# Shaping an antibody Fv against CutA

The target is the bacterial cation tolerance protein CutA: MSEFIVVLVTCGKKEEAEKIAESLILERLAACVNIVPAVSSIYFWEGRICNEQELLLIIKTTTILYTRLEKRVKDLHSYEVPEIISIPLEQGSAKYLKWIKDTVEQ

The starting binder is an antibody Fv: VH: QVQLQESGPELVKPGASVKISCKASGYTFTNYAMSWVKQSNGKSLEWIGIIFAGDGETNYNQKFKGKATLTVDQASSTAYMQLNSLTSEDSAVYYCVRTSSKYSTKYYWGQGTTLTVSS VL: DIVLTQSPSSIYASLGERVTLTCKASQDIYLYLNWFQQKPGKSPKTLIYRAKNLADGVPSRFSGGGSGQDYSLTISSLEFEDIGIYYCLQTLSLPHTFGGGTRLEIK

Here is the predicted structure of the unmutated complex.
């Protein structure tokens, strides 16, 4: 099991994305959060194909913190069922990965 | 808590119009769609139409096109259904129904609005 | 329009009995099927969403099953509070459509 993960979260509003990102950083649940300002979310809902503009959070952290991170995102997120999924990192630059670990383990 | 509060019972004459409201609370109104359902004689359920609160897009059961008009007011988190050219066939209980979100968890029903059309 | 056919139209069953209701769709609906319970004088209450998922606060004796065109709602051990009318609803395509309902009564 990888020690490091990227967690993907989508949000409907910029203010919410920023609040989630800042909270995760301040609480040391993540080392860094990239906010992609515009993604098109295409999905089937209630008999139609929807095309919704959202923001994507790319969250860098450790596997051990996933459960706490998920809980905190759910608490802050306005969606009843927010998209929160993790991807294990197979490889990364050693100095960057060390920085992630040092940052969240304080 | 999710709550849908419909307007109260209506007694109206044939040929009139009525506008039923459904005030939503306890969730982000614009993230959901609102369906409207007719129940005749406490038994048959008919889907009237749906309005997507985020963009105002509607889709109607063909049976109710021209009869029903669905709108929303995002600022007040309220959905509306206007029924036109009322006849005794329109006497029924009308429900607003909040749909699931895009990952579909649960439908919530209003308390129902009884409409009586009598001369 | 997708037609939902519920059967039987009525069930008379004893307390503690296992009861199964069916809902057959006129085409595949890919689990976009919901179940509601309506007690006399009350608005419908959500039991099952997306064919198999139990709604919050619904007793575990209720379960949903099926796929494709054939769906079912099962009550593992009937209780007197389960009396009412049960409806299925498809949400795959517009217009959304309901089944005709199954009335459940205690002998």
């Amino acid at each position: 099991m990888s020690e490091f993960i990227v967690v993907l979260v989508t949000c409907g509003k910029k203010e919410e994305a920023e609040k989630i990102a800042e909270s995760l950083i301040l609480e040391r649940l993540a080392a860094c959060v990239n906010i992609v300002p515009a993604v098109s979310s295409i999905y089937f809902w209630e008999g139609r194909i929807c095309n919704e503009q959202e923001l994507l959070l790319i969250i860098k952290t450790t596997t051990i913190l996933y459960t706490r991170l998920e809980k905190r995102v759910k608490d802050l997120h306005s969606y009843e069922v927010p998209e929160i999924i993790s991807i294990p990192l197979e490889q990364g630059s050693a100095k960057y990965l060390k920085w992630i670990k040092d940052t969240v383990e304080q | 808590q999710v709550q849908l509060q419909e307007s109260g019972p209506e007694l109206v004459k044939p040929g009139a119009s009525v506008k039923i409201s459904c005030k939503a609370s306890g969730y982000t109104f614009t993230n959901y769609a609102m369906s409207w359902v007719k129940q005749s004689n406490g038994k048959s359920l008919e889907w009237i139409g749906i309005i997507f609160a985020g963009d105002g897009e509607t889709n109607y059961n063909q049976k109710f096109k021209g009869k029903a008009t669905l709108t929303v007011d995002q600022a007040s988190s309220t959905a509306y259904m206007q029924l036109n050219s009322l006849t005794s066939e329109d006497s029924a209980v009308y429900y607003c129904v909040r749909t699931s979100s895009k990952y579909s968890t649960k439908y919530y029903w209003g308390q129902g609005t009884t409409l009586t059309v009598s001369s | 329009d997708i037609v939902l056919t519920q059967s039987p139209s009525s069930i008379y069953a004893s307390l503690g009995e296992r009861v199964t209701l069916t809902c057959k769709a006129s085409q595949d609906i890919y689990l976009y099927l919901n179940w509601f319970q309506q007690k006399p004088g009350k608005s419908p209450k959500t039991l099952i969403y997306r064919a198999k998922n139990l709604a919050d606060g619904v007793p575990s004796r209720f379960s949903g099953g099926g796929s494709g065109q054939d769906y079912s709602l099962t009550i593992s051990s009937l209780e007197f509070e389960d009396i009412g009318i049960y409806y299925c609803l498809q949400t795959l395509s517009l217009p959304h459509t309901f089944g005709g309902g199954t009335r459940l009564e205690i002998k």

The site on CutA combines strands and loops. One stretch runs from the aromatic Tyr43, Phe44 and Trp45, through a loop at Glu46 and Gly47, to Arg48, Glu52 and Glu54. Another loop supplies Tyr79, Glu80, Val81 and Glu83.

Binder residues carry the label VH or VL, and residues with neither label belong to CutA. Numbering is sequential along each chain. Every structure is computed, and every outcome reflects a prediction model's assessment of the interface, not a measurement. Each variant is built on the best design so far and compared with it.

## The VH loops

Changing VH threonine 99 to arginine, in CDR-H3, ranks worse than the starting design. Neither molecule can be placed reliably on CutA, so there are no contacts to compare. Arginine adds length and positive charge, and the base of this loop may lack room for it.

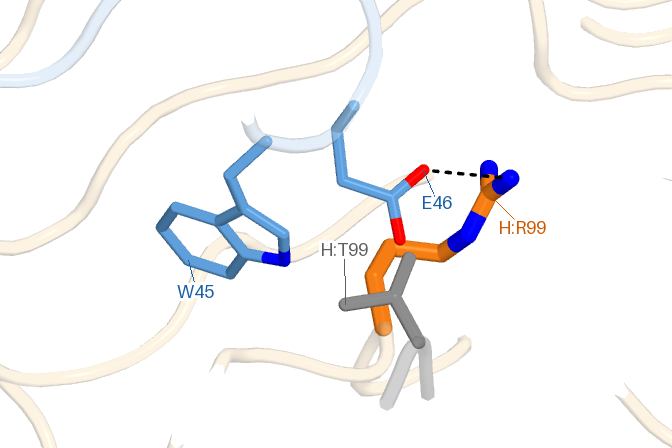
VH threonine 99 to arginine near Trp45 and Glu46, with the old side chain gray, the new one orange and the target residues blue. Dashes in these pictures mark polar contacts in a single prediction; the description keeps to bonds found in a majority of the models.

VH serine 100 to alanine, one step along CDR-H3, leaves the ranking about the same. The substitution removes only a hydroxyl group, and the binding position remains uncertain. The starting design is kept.

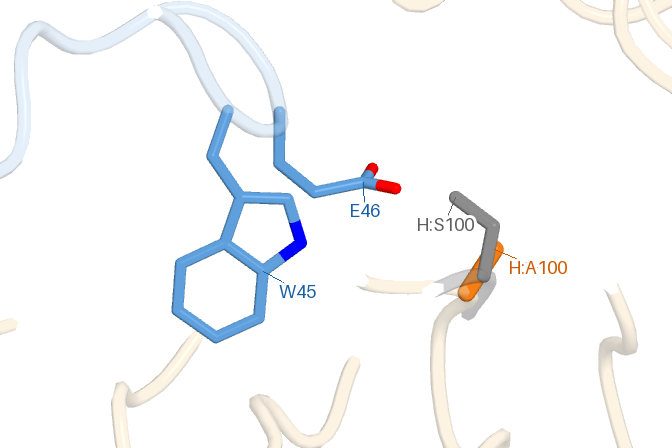
VH serine 100 to alanine, with target Trp45 and Glu46.

In CDR-H1, VH alanine 33 to valine is disfavored by the calculation. Valine adds bulk close to the backbone, but without a dependable model of the complex, the cause is unknown.

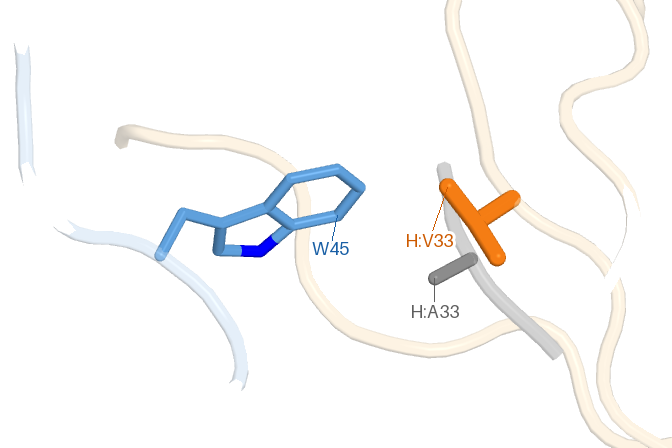
VH alanine 33 to valine, with target Trp45.

## CDR-H2 and the VL loops

Pairing VH phenylalanine 52 to isoleucine in CDR-H2 with VL tyrosine 32 to phenylalanine in CDR-L1 ranks worse. One substitution removes an aromatic ring and the other a hydroxyl. The Fv still has no settled position on CutA, and the two effects cannot be separated.

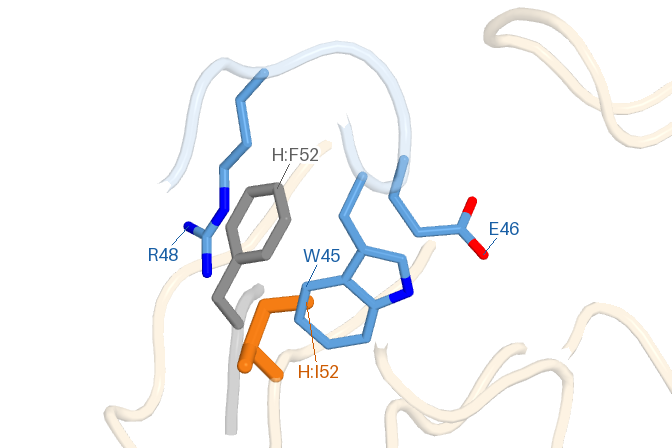
VH phenylalanine 52 to isoleucine, with target Trp45, Glu46 and Arg48.

With VL tyrosine 32 to tryptophan and, in CDR-L3, VL leucine 94 to phenylalanine, the modelled interface improves. A credible arrangement now emerges: VL Trp32 lies against Phe44, Trp45 and Glu46, while VL Phe94 rests on Gly47.

The broad indole of tryptophan plausibly suits this aromatic patch, and a target glycine leaves its backbone accessible to a flat ring. Either substitution or both could account for the gain, and both are carried forward.

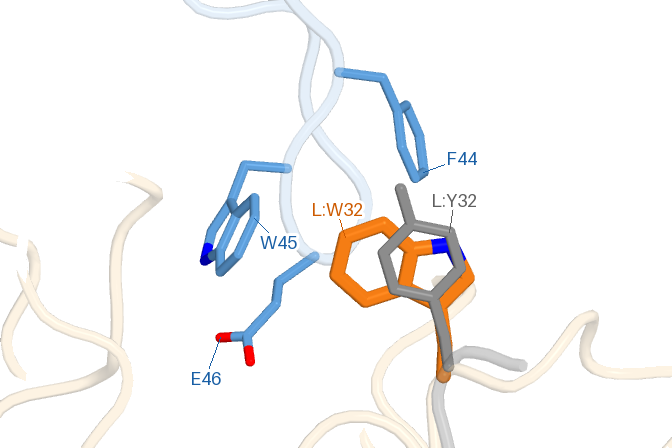
VL tyrosine 32 to tryptophan, with target Phe44, Trp45 and Glu46.

## The middle of CDR-H3, with CDR-L3

Combining VH serine 100 to glycine with VH tyrosine 103 to histidine makes predicted affinity rise. VH Gly100 keeps a backbone hydrogen bond to Trp45 but gives up the serine's other hydrogen bonds to Trp45 and Glu46. Like the tyrosine, VH His103 hydrogen-bonds to Glu52, packs against Glu52 and Tyr79, and pairs its backbone with those of Glu80 and Val81. Packing against Glu54 is lost.

Since these positions only shed contacts, the contacts do not explain the gain. Smaller residues may let the loop settle more easily. Both join the best design so far.

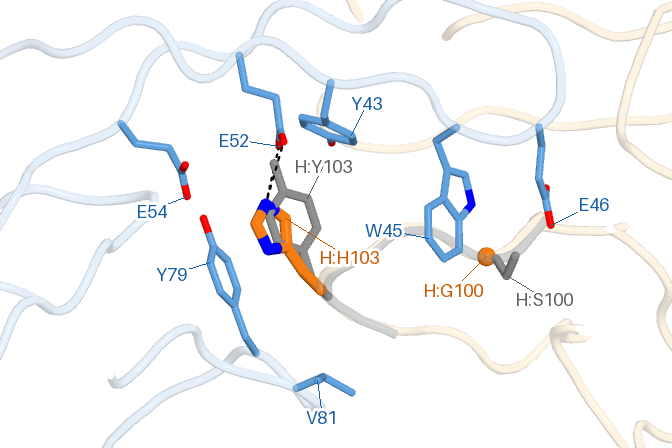
VH serine 100 to glycine and tyrosine 103 to histidine, with target residues including Trp45, Glu46, Glu52 and Tyr79.

Returning VH histidine 103 to tyrosine while changing VL threonine 91 to aspartate, in CDR-L3, ranks far worse. The complex can no longer be modelled with confidence. Beforehand, VL Thr91 sits against Glu46 and shares a backbone hydrogen bond with Gly47.

Aspartate would put a negative charge beside Glu46, so repulsion is a reasonable suspect, especially as VH Tyr103 has already appeared in a well-defined complex. The paired change cannot prove this.

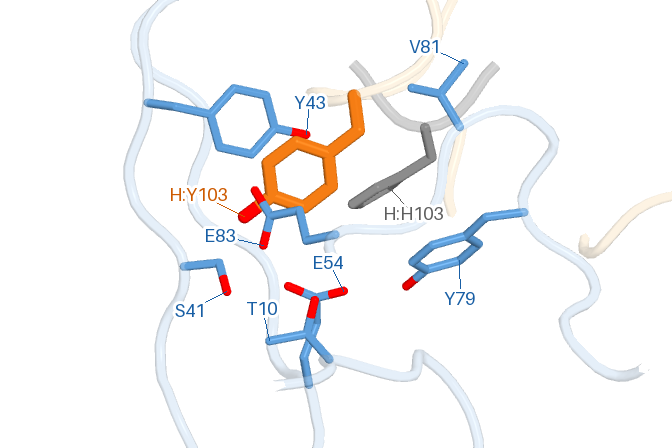
VH histidine 103 to tyrosine, overlaid on the earlier design's pose, with target residues including Tyr43, Glu54, Tyr79 and Val81.

The modelled interaction gets weaker with VH glycine 100 to glutamine plus VH lysine 102 to leucine. VH Gln100 only grazes Trp45 and Glu46, and the backbone hydrogen bond to Trp45 disappears. Where VH Lys102 lies along both Tyr43 and Trp45, leucine reaches only Tyr43 and removes a positive charge from an acidic neighborhood.

Elsewhere, VH Thr105 leaves Trp45 and VL Trp32 leaves Glu46. New packing by other residues against Glu46 and Arg48 apparently does not compensate, and the variant is dropped.

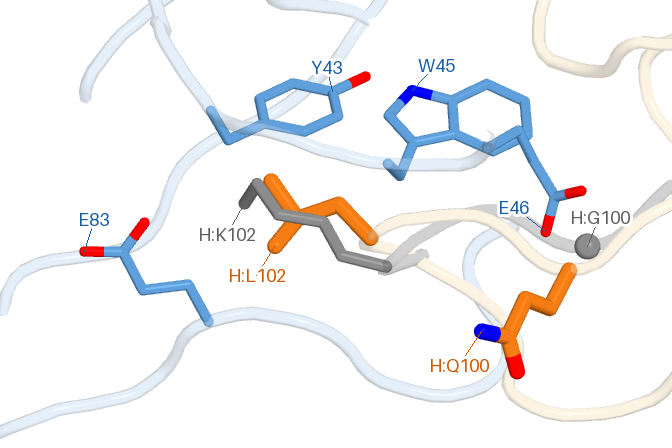
VH glycine 100 to glutamine and lysine 102 to leucine, with target Tyr43, Trp45, Glu46 and Glu83.

## CDR-H3 beside the Glu80 loop

Changing VH lysine 106 to valine makes predicted affinity fall. Either residue makes only marginal contact with Glu80. The differences appear around Glu46, which loses packing from VH Tyr107, VL Trp32 and VL Thr91 while gaining contacts with VH Thr99, VH Gly100 and VL Phe94. The cost may therefore come indirectly, from a shift in how the loops sit. Lysine stays.

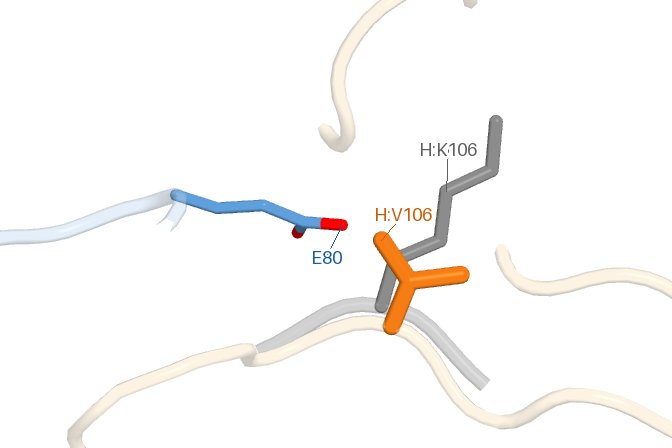
VH lysine 106 to valine, with target Glu80.

Next door, VH threonine 105 to proline is favored by the calculation. Threonine touches only Trp45, whereas the proline ring fits against Trp45, Glu80 and Val81, bridging both parts of the site. New hydrogen bonds link VH His103 to Glu54, the VH Lys106 backbone to Glu80, and VL Asn34 to Glu46. In exchange, VH Ser104 loses its hydrogen bond to Glu80 and VL Leu92 its contact with Phe44.

Proline restricts the backbone and offers a compact nonpolar surface, so it may both shape the loop and fill this space. It is carried forward.

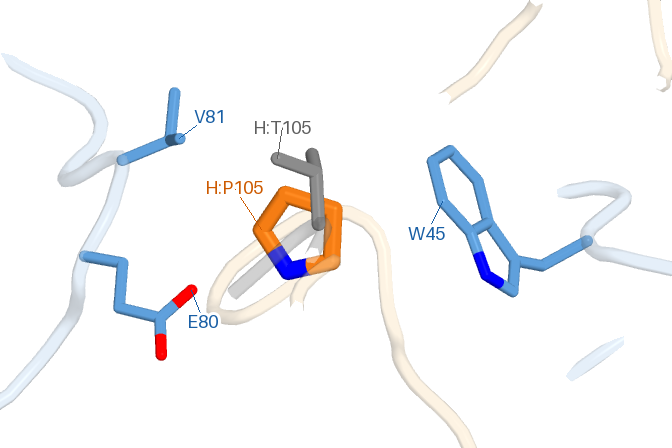
VH threonine 105 to proline, with target Trp45, Glu80 and Val81.

With VH proline 105 to alanine and VL phenylalanine 94 to glycine, the modelled interface deteriorates. Alanine keeps Trp45 but no longer reaches Glu80 or Val81, and VL Gly94 has no lasting contact in place of the ring on Gly47. The hydrogen bonds from VH Lys106 and VL Asn34 also vanish, although other contacts form at Glu46 and Glu52. Both substitutions remove packing surface, so either could contribute, and neither is kept.

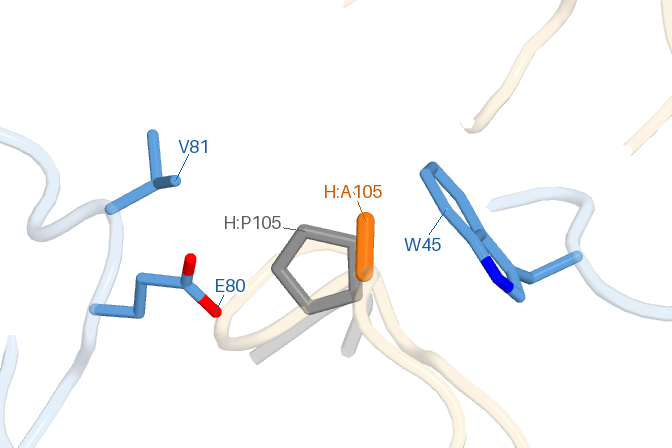
VH proline 105 to alanine, with target Trp45, Glu80 and Val81.

## CDR-H2 at Arg48 and the flanks of CDR-H3

Shortening VH glutamate 57 to aspartate, in CDR-H2, leaves predicted affinity essentially unchanged. Both carboxylates form a salt bridge with Arg48, which suggests that this pairing tolerates a difference in reach. The best design so far retains glutamate.

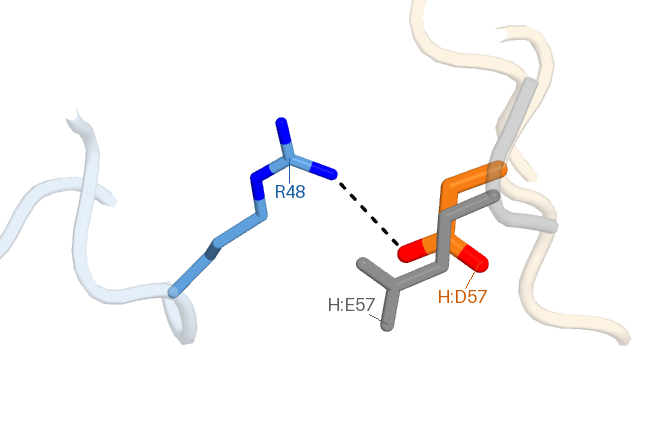
VH glutamate 57 to aspartate, with target Arg48.

VH glycine 100 to alanine together with VH proline 105 to isoleucine ranks worse. Alanine preserves the backbone hydrogen bond to Trp45, but isoleucine meets only Val81, losing Trp45 and Glu80. VH Ser104 regains its hydrogen bond to Glu80, while those from VH Lys106 and VL Asn34 are lost and VL Arg50 leaves Trp45.

The pattern suggests that a hydrophobic side chain cannot simply stand in for proline's shape, though the alanine may share the blame. Neither substitution is retained.

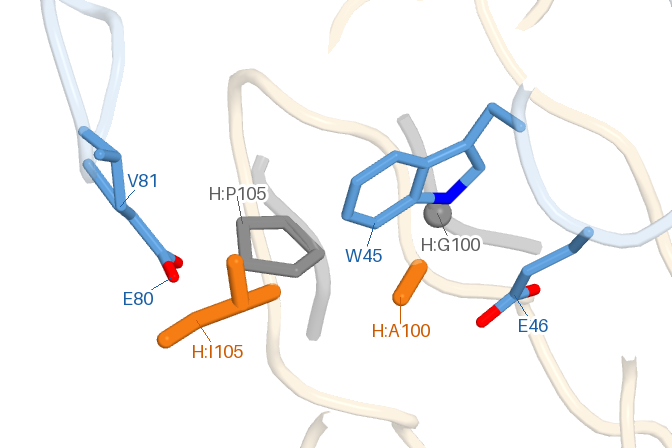
VH glycine 100 to alanine and proline 105 to isoleucine, with target Trp45, Glu46, Glu80 and Val81.

The calculation is roughly indifferent to VH lysine 106 to isoleucine, so lysine remains. Both residues pack against Glu80 and hydrogen-bond to it through the backbone, which requires no side-chain charge. Valine is disfavored here in the earlier design with VH Thr105. The neighboring proline may make this position more tolerant, or isoleucine may simply fit better than valine.

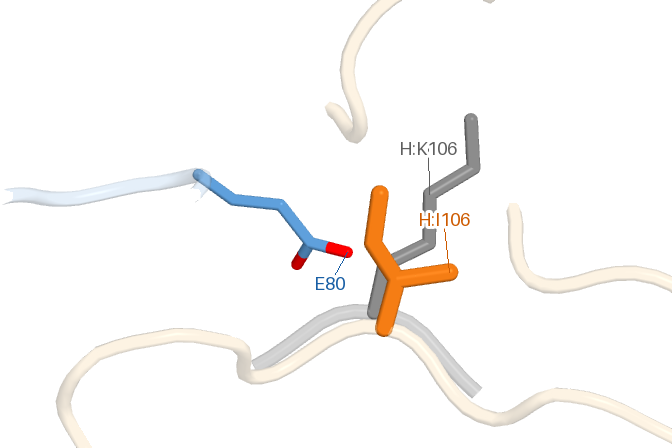
VH lysine 106 to isoleucine, with target Glu80.

Enlarging VH phenylalanine 52 to tryptophan leaves the ranking about level. Either ring lies against Arg48, and aromatic faces generally suit arginine's flat, charged end. The larger ring finds no additional partner, and phenylalanine stays.

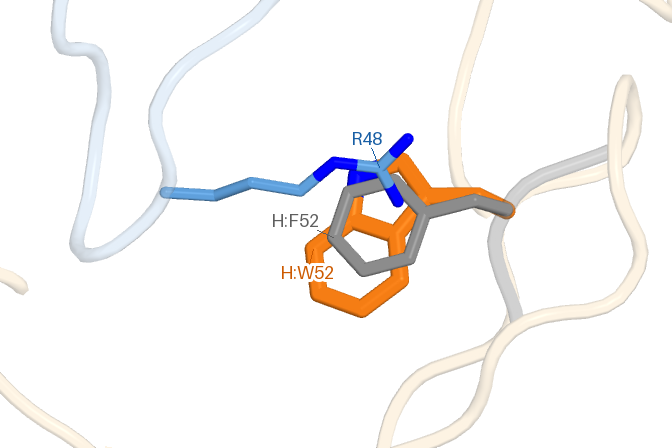
VH phenylalanine 52 to tryptophan, with target Arg48.

With VH threonine 99 to glycine, the modelled interaction gets stronger. Neither residue does more than brush Glu46, but the surroundings change. The backbone hydrogen bond from VH Gly100 switches from Trp45 to Glu46, VH Phe52 gains packing against Glu46, and VH Asn31 meets Glu52. VL Trp32 and VL Asn34 lose their contacts with Glu46.

Glycine probably acts indirectly, giving the base of CDR-H3 room or freedom to adjust, which also fits the poorer result with arginine here. The substitution is kept.

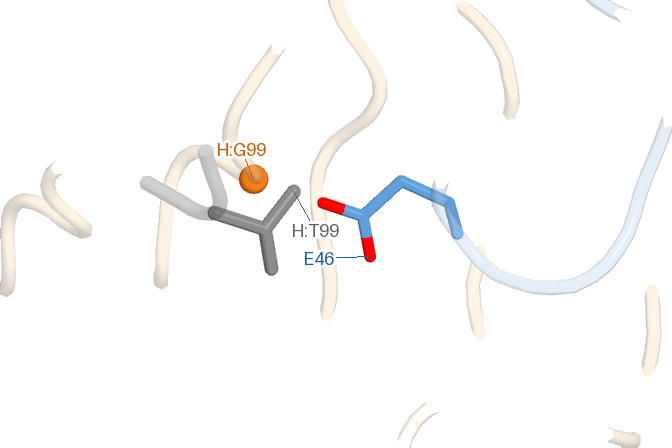
VH threonine 99 to glycine, with target Glu46.

## The whole interface

The best design overall carries VH Gly99, Gly100, His103 and Pro105, together with VL Trp32 and Phe94. It ranks far better than the start, and its interface is predicted with moderate confidence.

Its sequence is: VH: QVQLQESGPELVKPGASVKISCKASGYTFTNYAMSWVKQSNGKSLEWIGIIFAGDGETNYNQKFKGKATLTVDQASSTAYMQLNSLTSEDSAVYYCVRGGSKHSPKYYWGQGTTLTVSS VL: DIVLTQSPSSIYASLGERVTLTCKASQDIYLWLNWFQQKPGKSPKTLIYRAKNLADGVPSRFSGGGSGQDYSLTISSLEFEDIGIYYCLQTLSFPHTFGGGTRLEIK

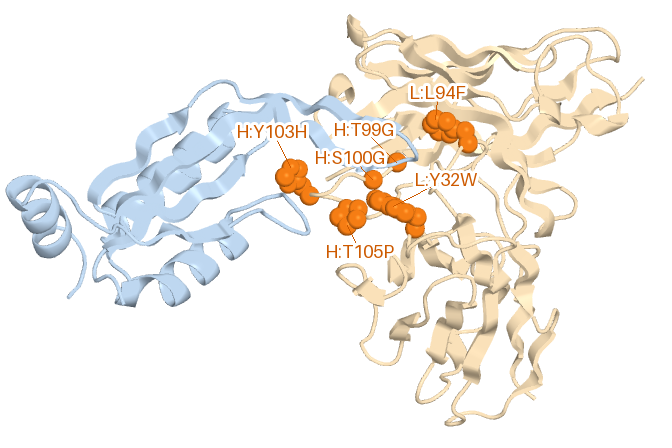
The complete complex, with CutA pale blue, the Fv pale orange and the side chains that differ from the start as orange spheres.

The predictions favor aromatic surface against the stretch from Phe44 to Arg48. VL Trp32 covers Phe44 and Trp45, and VL Phe94 covers Gly47 and Arg48, although their benefit is seen only as a pair. Arg48 also meets a ring at VH 52, where phenylalanine and tryptophan serve about equally, and carboxylates at VH 55 and 57. Glu46 takes hydrogen bonds from VH Gly100, VH Tyr107 and VL His96.

In CDR-H3, the clearest preferences, each shown by a single substitution, are glycine at VH 99 and proline at VH 105, whose ring spans Trp45, Glu80 and Val81. VH Gly100 and VH His103 are favored together, with the histidine's backbone paired to Glu80 and Val81. VH Lys102 supplies a long chain across Tyr43 and Trp45 and a salt bridge to Glu54.

The calculations argue against bulk at VH 99 and, less certainly because the substitutions come in pairs, against an acid at VL 91, loss of the ring at VL 94, or replacement of VH Lys102 or VH Pro105. Overall, they favor a binder with rings over the site's aromatic stretch, charges that complement Arg48 and Glu54, and a CDR-H3 with glycines at its base and proline beside the Glu80 loop.